The target was FliS, a bacterial chaperone that binds flagellin before its export. Its site was largely helical, with a nonpolar stretch formed by Val24, Met27, Phe28, Leu59, Cys60 and Val61, little side-chain bulk at Gly56 and Gly64, and Tyr52 among the basic residues Arg49, Lys53 and Lys57.

Target sequence: MDQRRHAERTYHSVRVKTASGPRVILMFYEGGLKAAGLAKRKIIEGNIREAYKYRGKLLCVLSGLLSSLTVEAGHKEVNSFLFLYSYMSKLAREAQIDKQDHASFDEIMRILTELRSSWQRMLVDNGIV

The starting design was a 67-residue minibinder that laid its first helix along this site, with support from a loop and its second helix.

Starting sequence: MSEEEEEKVDKAPDVLGDINAAKYMYEDGIITKEEYEKFLAENEEDKKEYKKIFRKFVKGEDLEEEE

A model of the two together, with the target as the first chain:
Amino acid sequence: MDQRRHAERTYHSVRVKTASGPRVILMFYEGGLKAAGLAKRKIIEGNIREAYKYRGKLLCVLSGLLSSLTVEAGHKEVNSFLFLYSYMSKLAREAQIDKQDHASFDEIMRILTELRSSWQRMLVDNGIV
Amino acid sequence: MSEEEEEKVDKAPDVLGDINAAKYMYEDGIITKEEYEKFLAENEEDKKEYKKIFRKFVKGEDLEEEE
């Protein structure tokens, strides 16, 4: 039956929505928060090379989060994650490291904190942790 | 996932992030073309290894070994 198969596909899409294991996503939120904080610190300190390195780490984390999403039509939760990950990636790329522009990393840290909290609640609600 | 694999997943953003940083530092004039090319050559094998780790464990792809 098409509705039964659709329901099973939807259930599998939720499980594949973040194709990497739930611990990997949490690791990436934690790693992203750490990288964003260190990038901000290095910008404030005027340590340009280190700021580039921590932004690079952050961009890689965001790329991984983007890549972990399964993009399927009609999955509104995926669209919200896609938007936020893309937005944070844009903020990090466009930050003017040489001009003491740490505000972008403050915003990224705020967003990642909310995502981490939401992700942890979802894991608890699904009996994972 | 084994502890060894988990460690590599945790390390992947560091390795791939350094490559990303080198690219931007070169584009922004922080390092020279020669420095950038040397860095890429020195990290070619790490880049290949950690991209596979990234695809397998972060993207969830079931990778077959390619030569």

Every structure and outcome described here came from computational prediction, not from experiment.

## Step 1: Asp14→Glu/Gly17→Met

In the binder's first helix, Asp14 formed a salt bridge with target Lys57, while Gly17 lay just within reach of target Gly56, Lys57 and Cys60. The variant was predicted to be a far worse binder than the starting design. It had no reliable docked position. Methionine may have crowded the helices where glycine let them approach, though the longer acid could also have contributed.

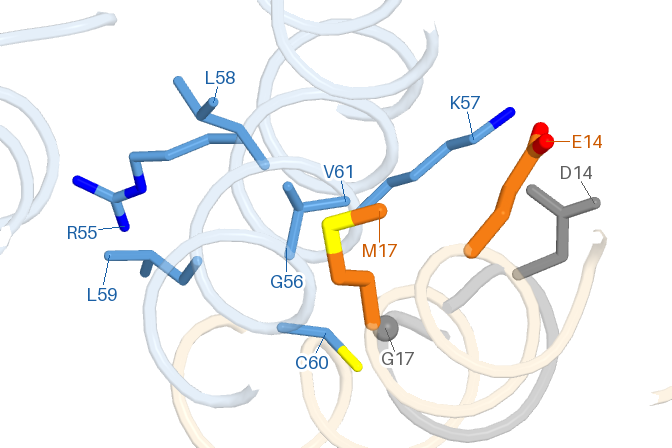
Asp14→Glu/Gly17→Met laid onto the earlier pose near target Gly56, Lys57 and Cys60, with old side chains gray, new ones orange and target residues blue. Only one of the repeated predictions is pictured each time, with dashes for its possible hydrogen bonds; the text counts only contacts that most of the models share.

## Step 2: Glu42→Asp

Glu42, in the binder's second helix, made no steady contact with FliS. Shortening it gave a large gain in predicted affinity, and this variant became the current lead. Asp42 did not engage the target either, and binder Ile30 stopped packing against target Arg49. The contacts did not explain the gain.

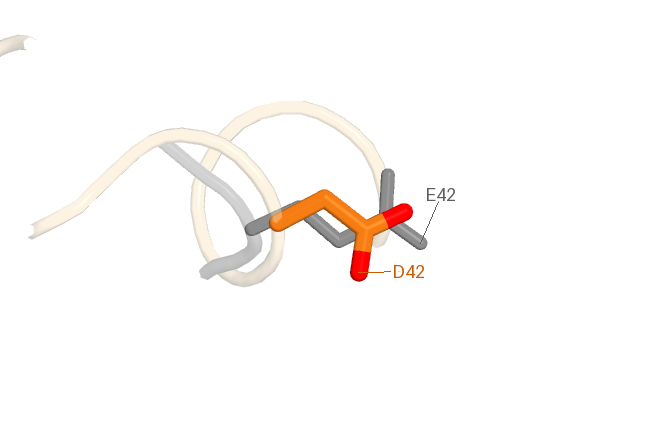
Glu42→Asp, with no target residue close enough to draw.

## Step 3: Asp18→Arg/Asn20→Glu

On the first helix, Asp18 grazed target Lys53 and Asn20 rested against target Gly56. Together the substitutions strongly disfavored binding in the prediction, leaving the binder's placement uncertain. Arginine near a lysine could have been repelled, and glutamate may have been costly to bury, but the pair did not separate these possibilities.

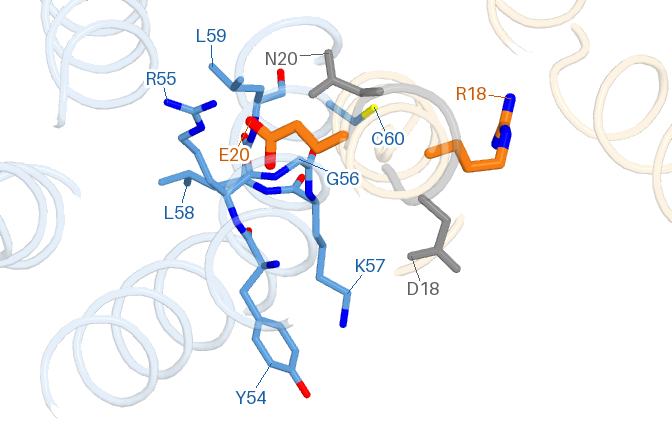
Asp18→Arg/Asn20→Glu laid onto the earlier pose near target Gly56, Lys57 and Cys60.

## Step 4: Glu6→Gln/Pro13→Arg

Early in the first helix, Glu6 paired with target Arg23 and leaned on Met27, while Pro13 sat against target Phe28, Cys60 and Val61. The variant was modelled as a much poorer binder than the current lead.

Gln6 kept Met27 but lost the salt bridge. Arg13 hydrogen-bonded to the backbone of target Met27 and packed on Phe28, Gly31 and Val61. Binder Asp18 and Asn20 gained polar contacts, while Val9, Asp10 and Asp14 lost packing. Pushing a charge into a nonpolar patch probably cost more than the new bonds repaid.

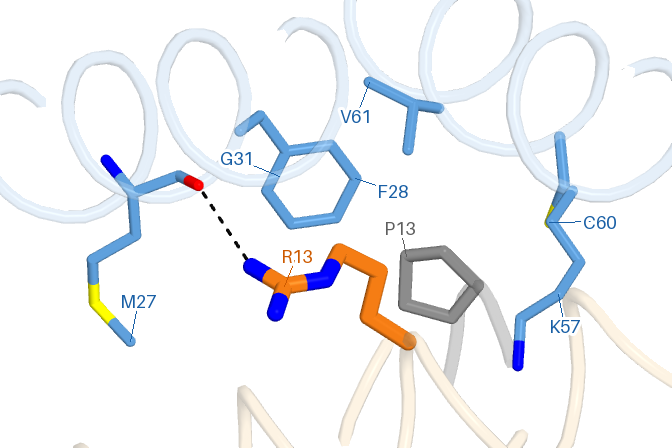
Pro13→Arg among target Met27, Phe28, Gly31 and Val61.

## Step 5: Asp10→Glu/Asn20→Ile

Further along that helix, Asp10 lay on target Met27 and Asn20 on target Gly56. The result was a gain in computed affinity, and both substitutions were carried forward.

Glu10 stayed on Met27, whereas Ile20 covered target Leu59 and Cys60 as well as Gly56. Binder Tyr24 also reached Leu59. Better nonpolar coverage was the likely reason, although the isoleucine's share was not isolated.

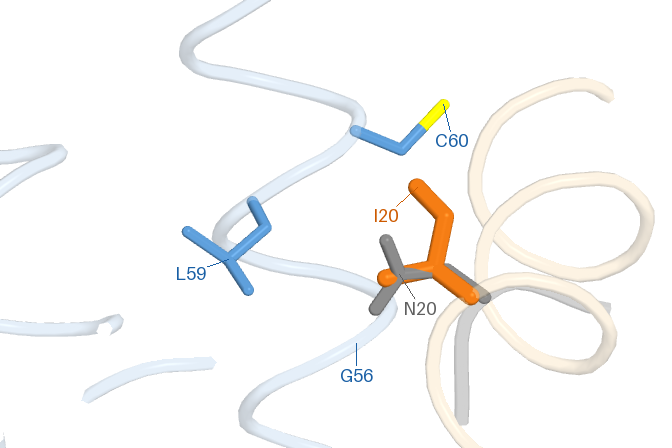
Asn20→Ile against target Gly56, Leu59 and Cys60.

## Step 6: Gly17→Ser/Lys59→Arg

Binder Gly17 skimmed target Gly56, Lys57 and Cys60, and Lys59, in the second helix, rested on target Ser67. The pair was predicted to weigh heavily against binding, and no convincing complex emerged. Even serine may have been too large at position 17. That fitted the methionine result, though neither glycine replacement was tested alone.

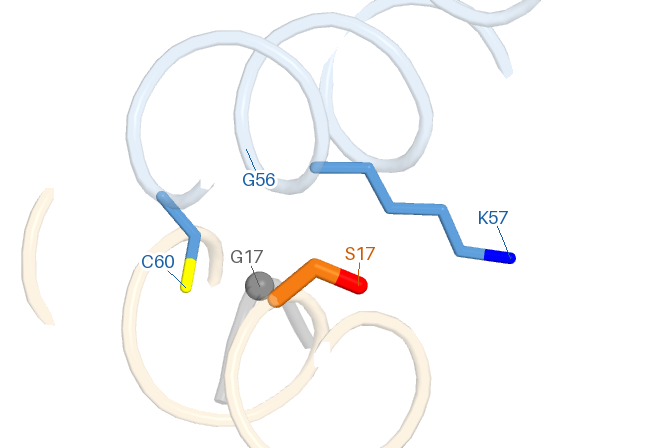
Gly17→Ser laid onto the earlier pose beside target Gly56, Lys57 and Cys60.

## Step 7: Met25→Gln/Phe54→Tyr

Met25 of the first helix packed against target Arg49 and Tyr52, and Phe54 of the second against target Phe28, Cys60 and Gly64. This variant was expected to bind far less well than the current lead, and its docking was unreliable. Both substitutions put polar groups into packed positions, where they may have shed water without finding hydrogen-bond partners.

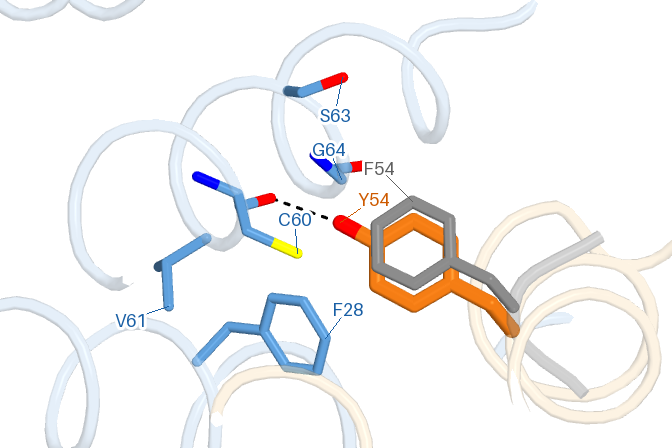
Phe54→Tyr near target Phe28, Cys60 and Gly64.

## Step 8: Ile20→Leu

Binder Ile20 spanned target Gly56, Leu59 and Cys60. Its isomer brought essentially no change in predicted affinity, and isoleucine stayed. Leu20 held only Leu59, and binder Pro13, Leu16 and Phe54 came away from target Cys60. Nonpolar character seemed to matter more here than exact branching.

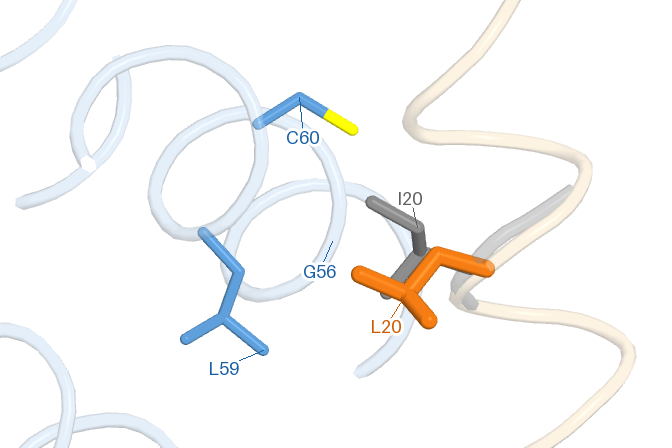
Ile20→Leu beside target Gly56, Leu59 and Cys60.

## Step 9: Ile19→Asn/Phe57→Val

Ile19, in the first helix, had no lasting target contact, and Phe57, in the second, only brushed target Ser20 and Val24. The substitutions sharply disfavored binding in the model, which could not place the binder with confidence. Such slight contacts did not account for this. Asparagine and valine are both poorer helix formers, so the binder's own fold may have suffered.

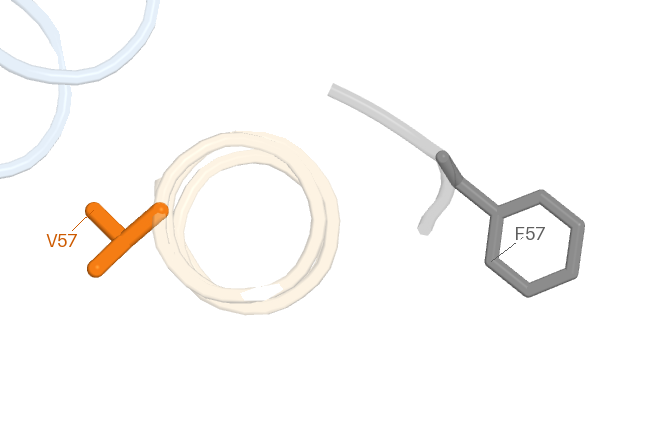
Phe57→Val laid onto the earlier pose, with no target residue close enough to draw.

## Step 10: Val9→Ala

Val9 of the first helix packed against target Val24. The alanine variant was predicted to bind about as well as the current lead and was not kept.

Ala9 had no steady contact, but binder Phe57 settled onto target Val24 and Phe28. Binder Pro13 exchanged target Phe28 and Cys60 for Lys57, and Glu6 slipped off target Met27. The repacking may have compensated for the smaller side chain.

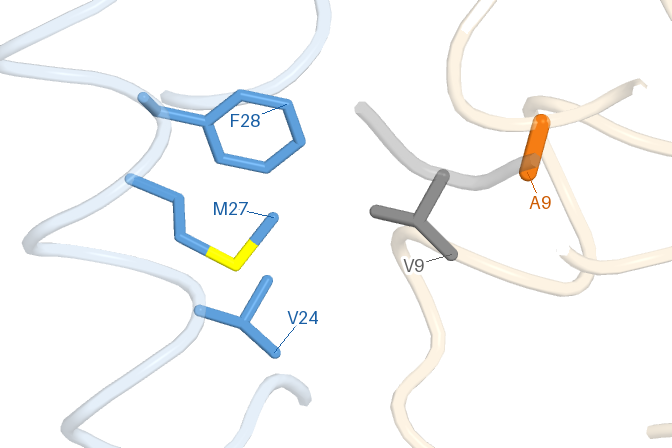
Val9→Ala near target Val24, Met27 and Phe28.

## Step 11: Asp14→Gln

Binder Asp14 packed against target Lys57 and formed a salt bridge with it. Glutamine caused a large loss in computed affinity, with no dependable pose. This single substitution showed that the aspartate mattered, probably through its charge. Its short reach may have counted too, since glutamate had also fared badly, albeit alongside another substitution.

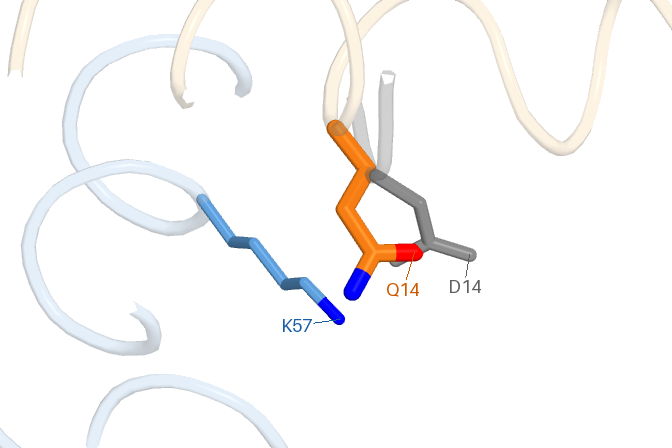
Asp14→Gln laid onto the earlier pose beside target Lys57.

## Step 12: Glu10→Ile/Ile31→Val

Binder Glu10 lay on target Met27, and Ile31, in the connecting loop, was at the fringe of target Arg49. The pair strongly disfavored predicted binding. Ile10 and Val31 kept those same contacts, and the only loss was the packing of binder Glu6 on Met27, which hardly explained so large a drop.

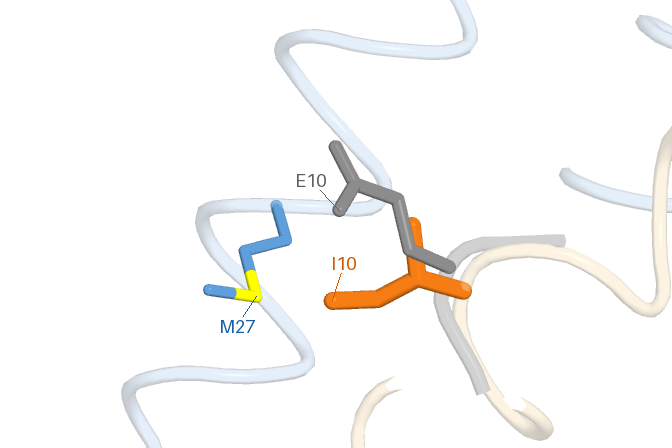
Glu10→Ile against target Met27.

## Step 13: Pro13→Phe/Phe57→Ala

Binder Pro13 contacted target Phe28, Cys60 and Val61, while binder Phe57 made glancing contact with target Ser20 and Val24. The variant was predicted to be a better binder and became the current lead.

Phe13 packed on target Phe28, Lys57 and Val61, and Ala57 remained marginal. Binder Met1 reached target Val24, and Val58 gained target Ser67 and Ser68, while binder Val9, Glu10 and Asp14 lost some packing. Phenylalanine plausibly filled the nonpolar patch and relieved the helix of a proline, while alanine may have let the second helix settle closer. Neither could be credited alone.

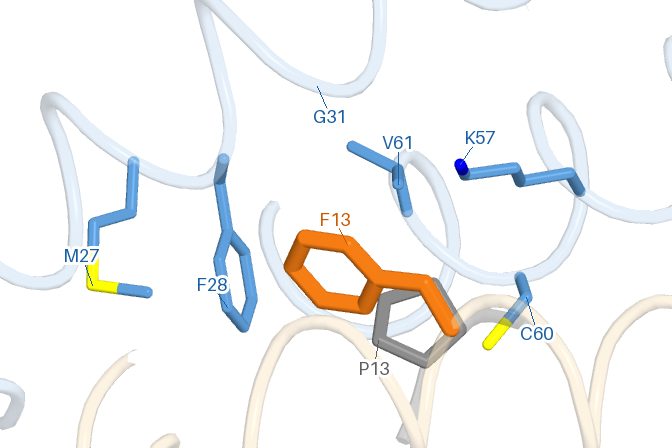
Pro13→Phe among target Phe28, Lys57 and Val61.

## Step 14: Met1→Leu/Ile20→Arg

At the binder's amino terminus, Met1 lay across target Val24 and Met27, and Ile20 covered target Gly56, Leu59 and Cys60. The outcome was a loss in modelled affinity. Leu1 kept only Val24. Arg20 retained Gly56 and Leu59 and hydrogen-bonded to target Ser63, but left Cys60. Reduced nonpolar coverage at either position may have outweighed that bond.

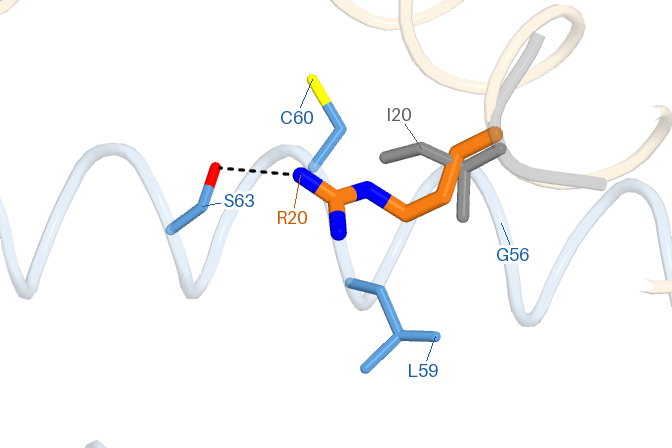
Ile20→Arg beside target Gly56, Leu59, Cys60 and Ser63.

## Step 15: Phe13→Leu/Lys59→Asp

Binder Phe13 sat on target Phe28, Lys57 and Val61, and Lys59 now only skirted target Ala19 and Ser20. The pair had a roughly neutral influence on predicted binding and was not retained. Leu13 kept the same partners, Asp59 grazed Ala19, and binder Glu10 gained a salt bridge to target Lys57. An aromatic ring was apparently not essential at position 13.

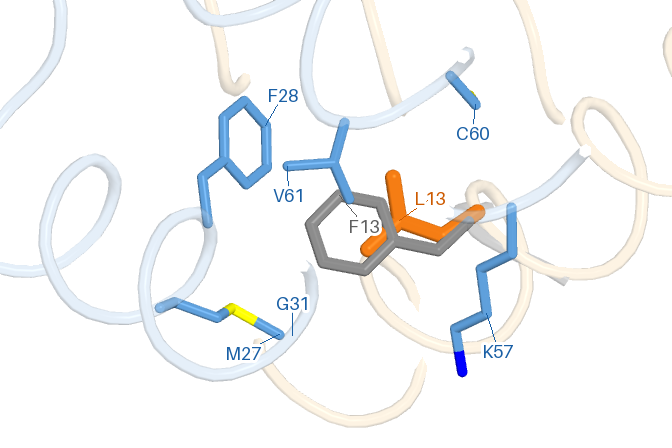
Phe13→Leu among target Phe28, Lys57 and Val61.

## Step 16: Phe13→Met/Val58→Leu

Binder Phe13 had the same partners as before. Val58, in the second helix, packed on target Phe28, Gly64, Ser67 and Ser68 and hydrogen-bonded through its backbone to target Ser20. The variant was computed to bind about as well as the current lead, which stayed.

Met13 preserved the phenylalanine's contacts, while Leu58 kept Phe28 and Gly64 but lost the serines. The nonpolar packing thus seemed more important than those serine contacts.

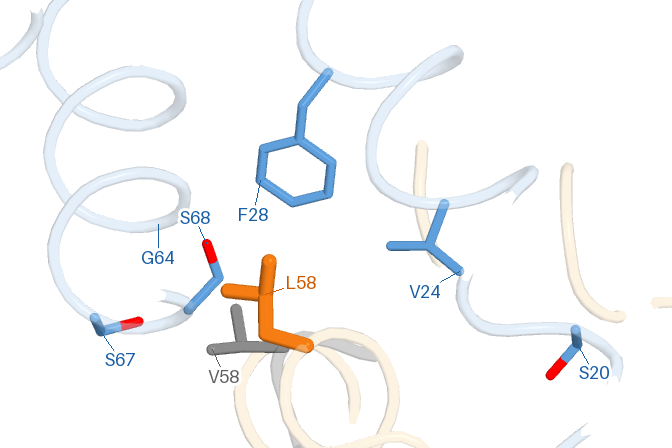
Val58→Leu near target Ser20, Phe28, Gly64, Ser67 and Ser68.

## Step 17: Glu6→Met

Binder Glu6 formed a salt bridge with target Arg23 and touched Met27. Methionine left predicted affinity about unchanged and was not adopted. Met6 kept only the Met27 contact, so the salt bridge appeared dispensable. That made Arg13 the likelier cause of the loss in step 4.

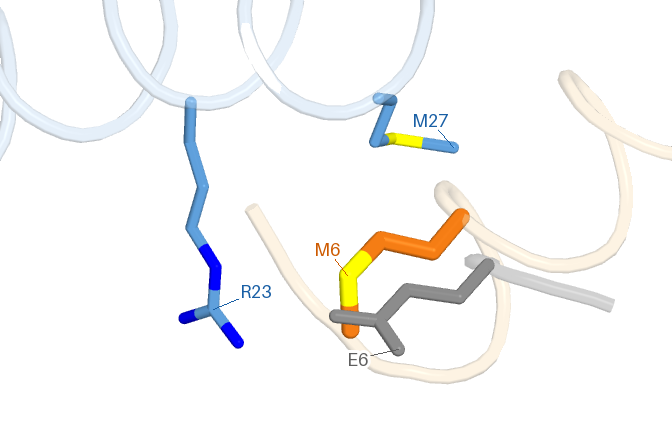
Glu6→Met beside target Arg23 and Met27.

## Step 18: Glu64→Gln

Glu64, in the binder's tail, had no persistent contact with FliS. The substitution was about neutral for predicted binding and was not kept. Gln64 also stayed clear of the target, which probably explained why the charge mattered little.

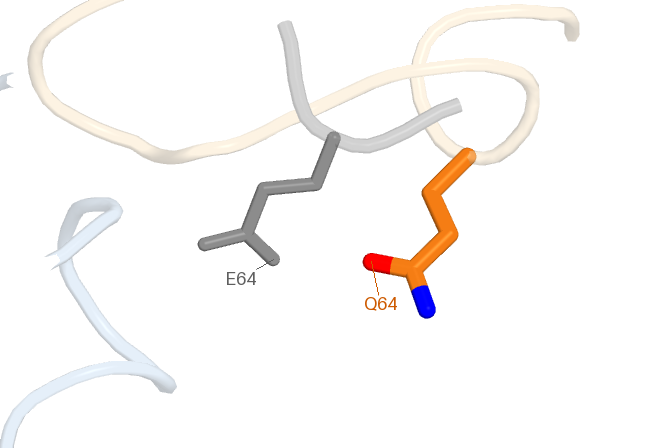
Glu64→Gln with the old binder laid onto the new pose and no target residue close enough to draw.

## The final design

The best design was the one from step 13, carrying Asp10→Glu/Pro13→Phe/Asn20→Ile/Glu42→Asp/Phe57→Ala. It was predicted to bind far better than the start, with a confidently modelled interface.

Final sequence: MSEEEEEKVEKAFDVLGDIIAAKYMYEDGIITKEEYEKFLADNEEDKKEYKKIFRKAVKGEDLEEEE

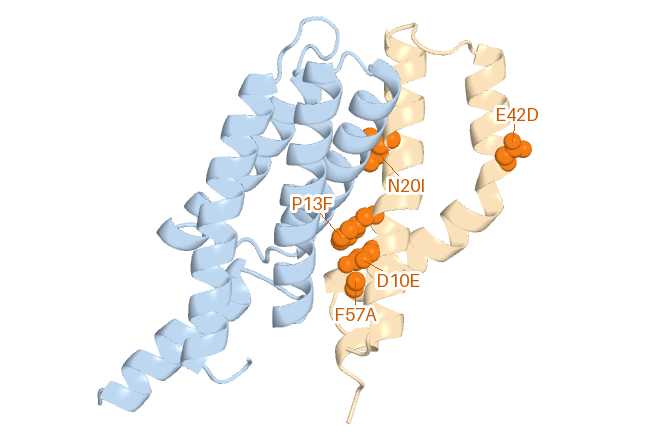
The final complex, with the target pale blue, the binder pale orange and side chains that differ from the start as orange spheres.

## What FliS wanted from a binder

The predictions favored nonpolar side chains over the middle of the site. At binder position 13, phenylalanine, leucine or methionine suited target Phe28 and Val61. At position 20, isoleucine or leucine suited target Leu59. Binder Phe54 and valine or leucine at 58 covered target Phe28 and Gly64, while binder Tyr24, Met25, Asp28 and Ile30 gathered around target Tyr52, though only Met25 of that group was varied.

Among the charge pairs, the predictions favored keeping binder Asp14 opposite target Lys57, whereas the bridge to target Arg23 was optional. They also favored aspartate over glutamate at binder position 42, for no visible reason.

The things to avoid, on evidence from paired substitutions, were any side chain at binder Gly17, charges at 13 and 20, arginine at 18 near target Lys53, and added polarity at 25 and 54. Positions with little target contact were not automatically safe to change, and extra hydrogen bonds did not by themselves raise predicted affinity.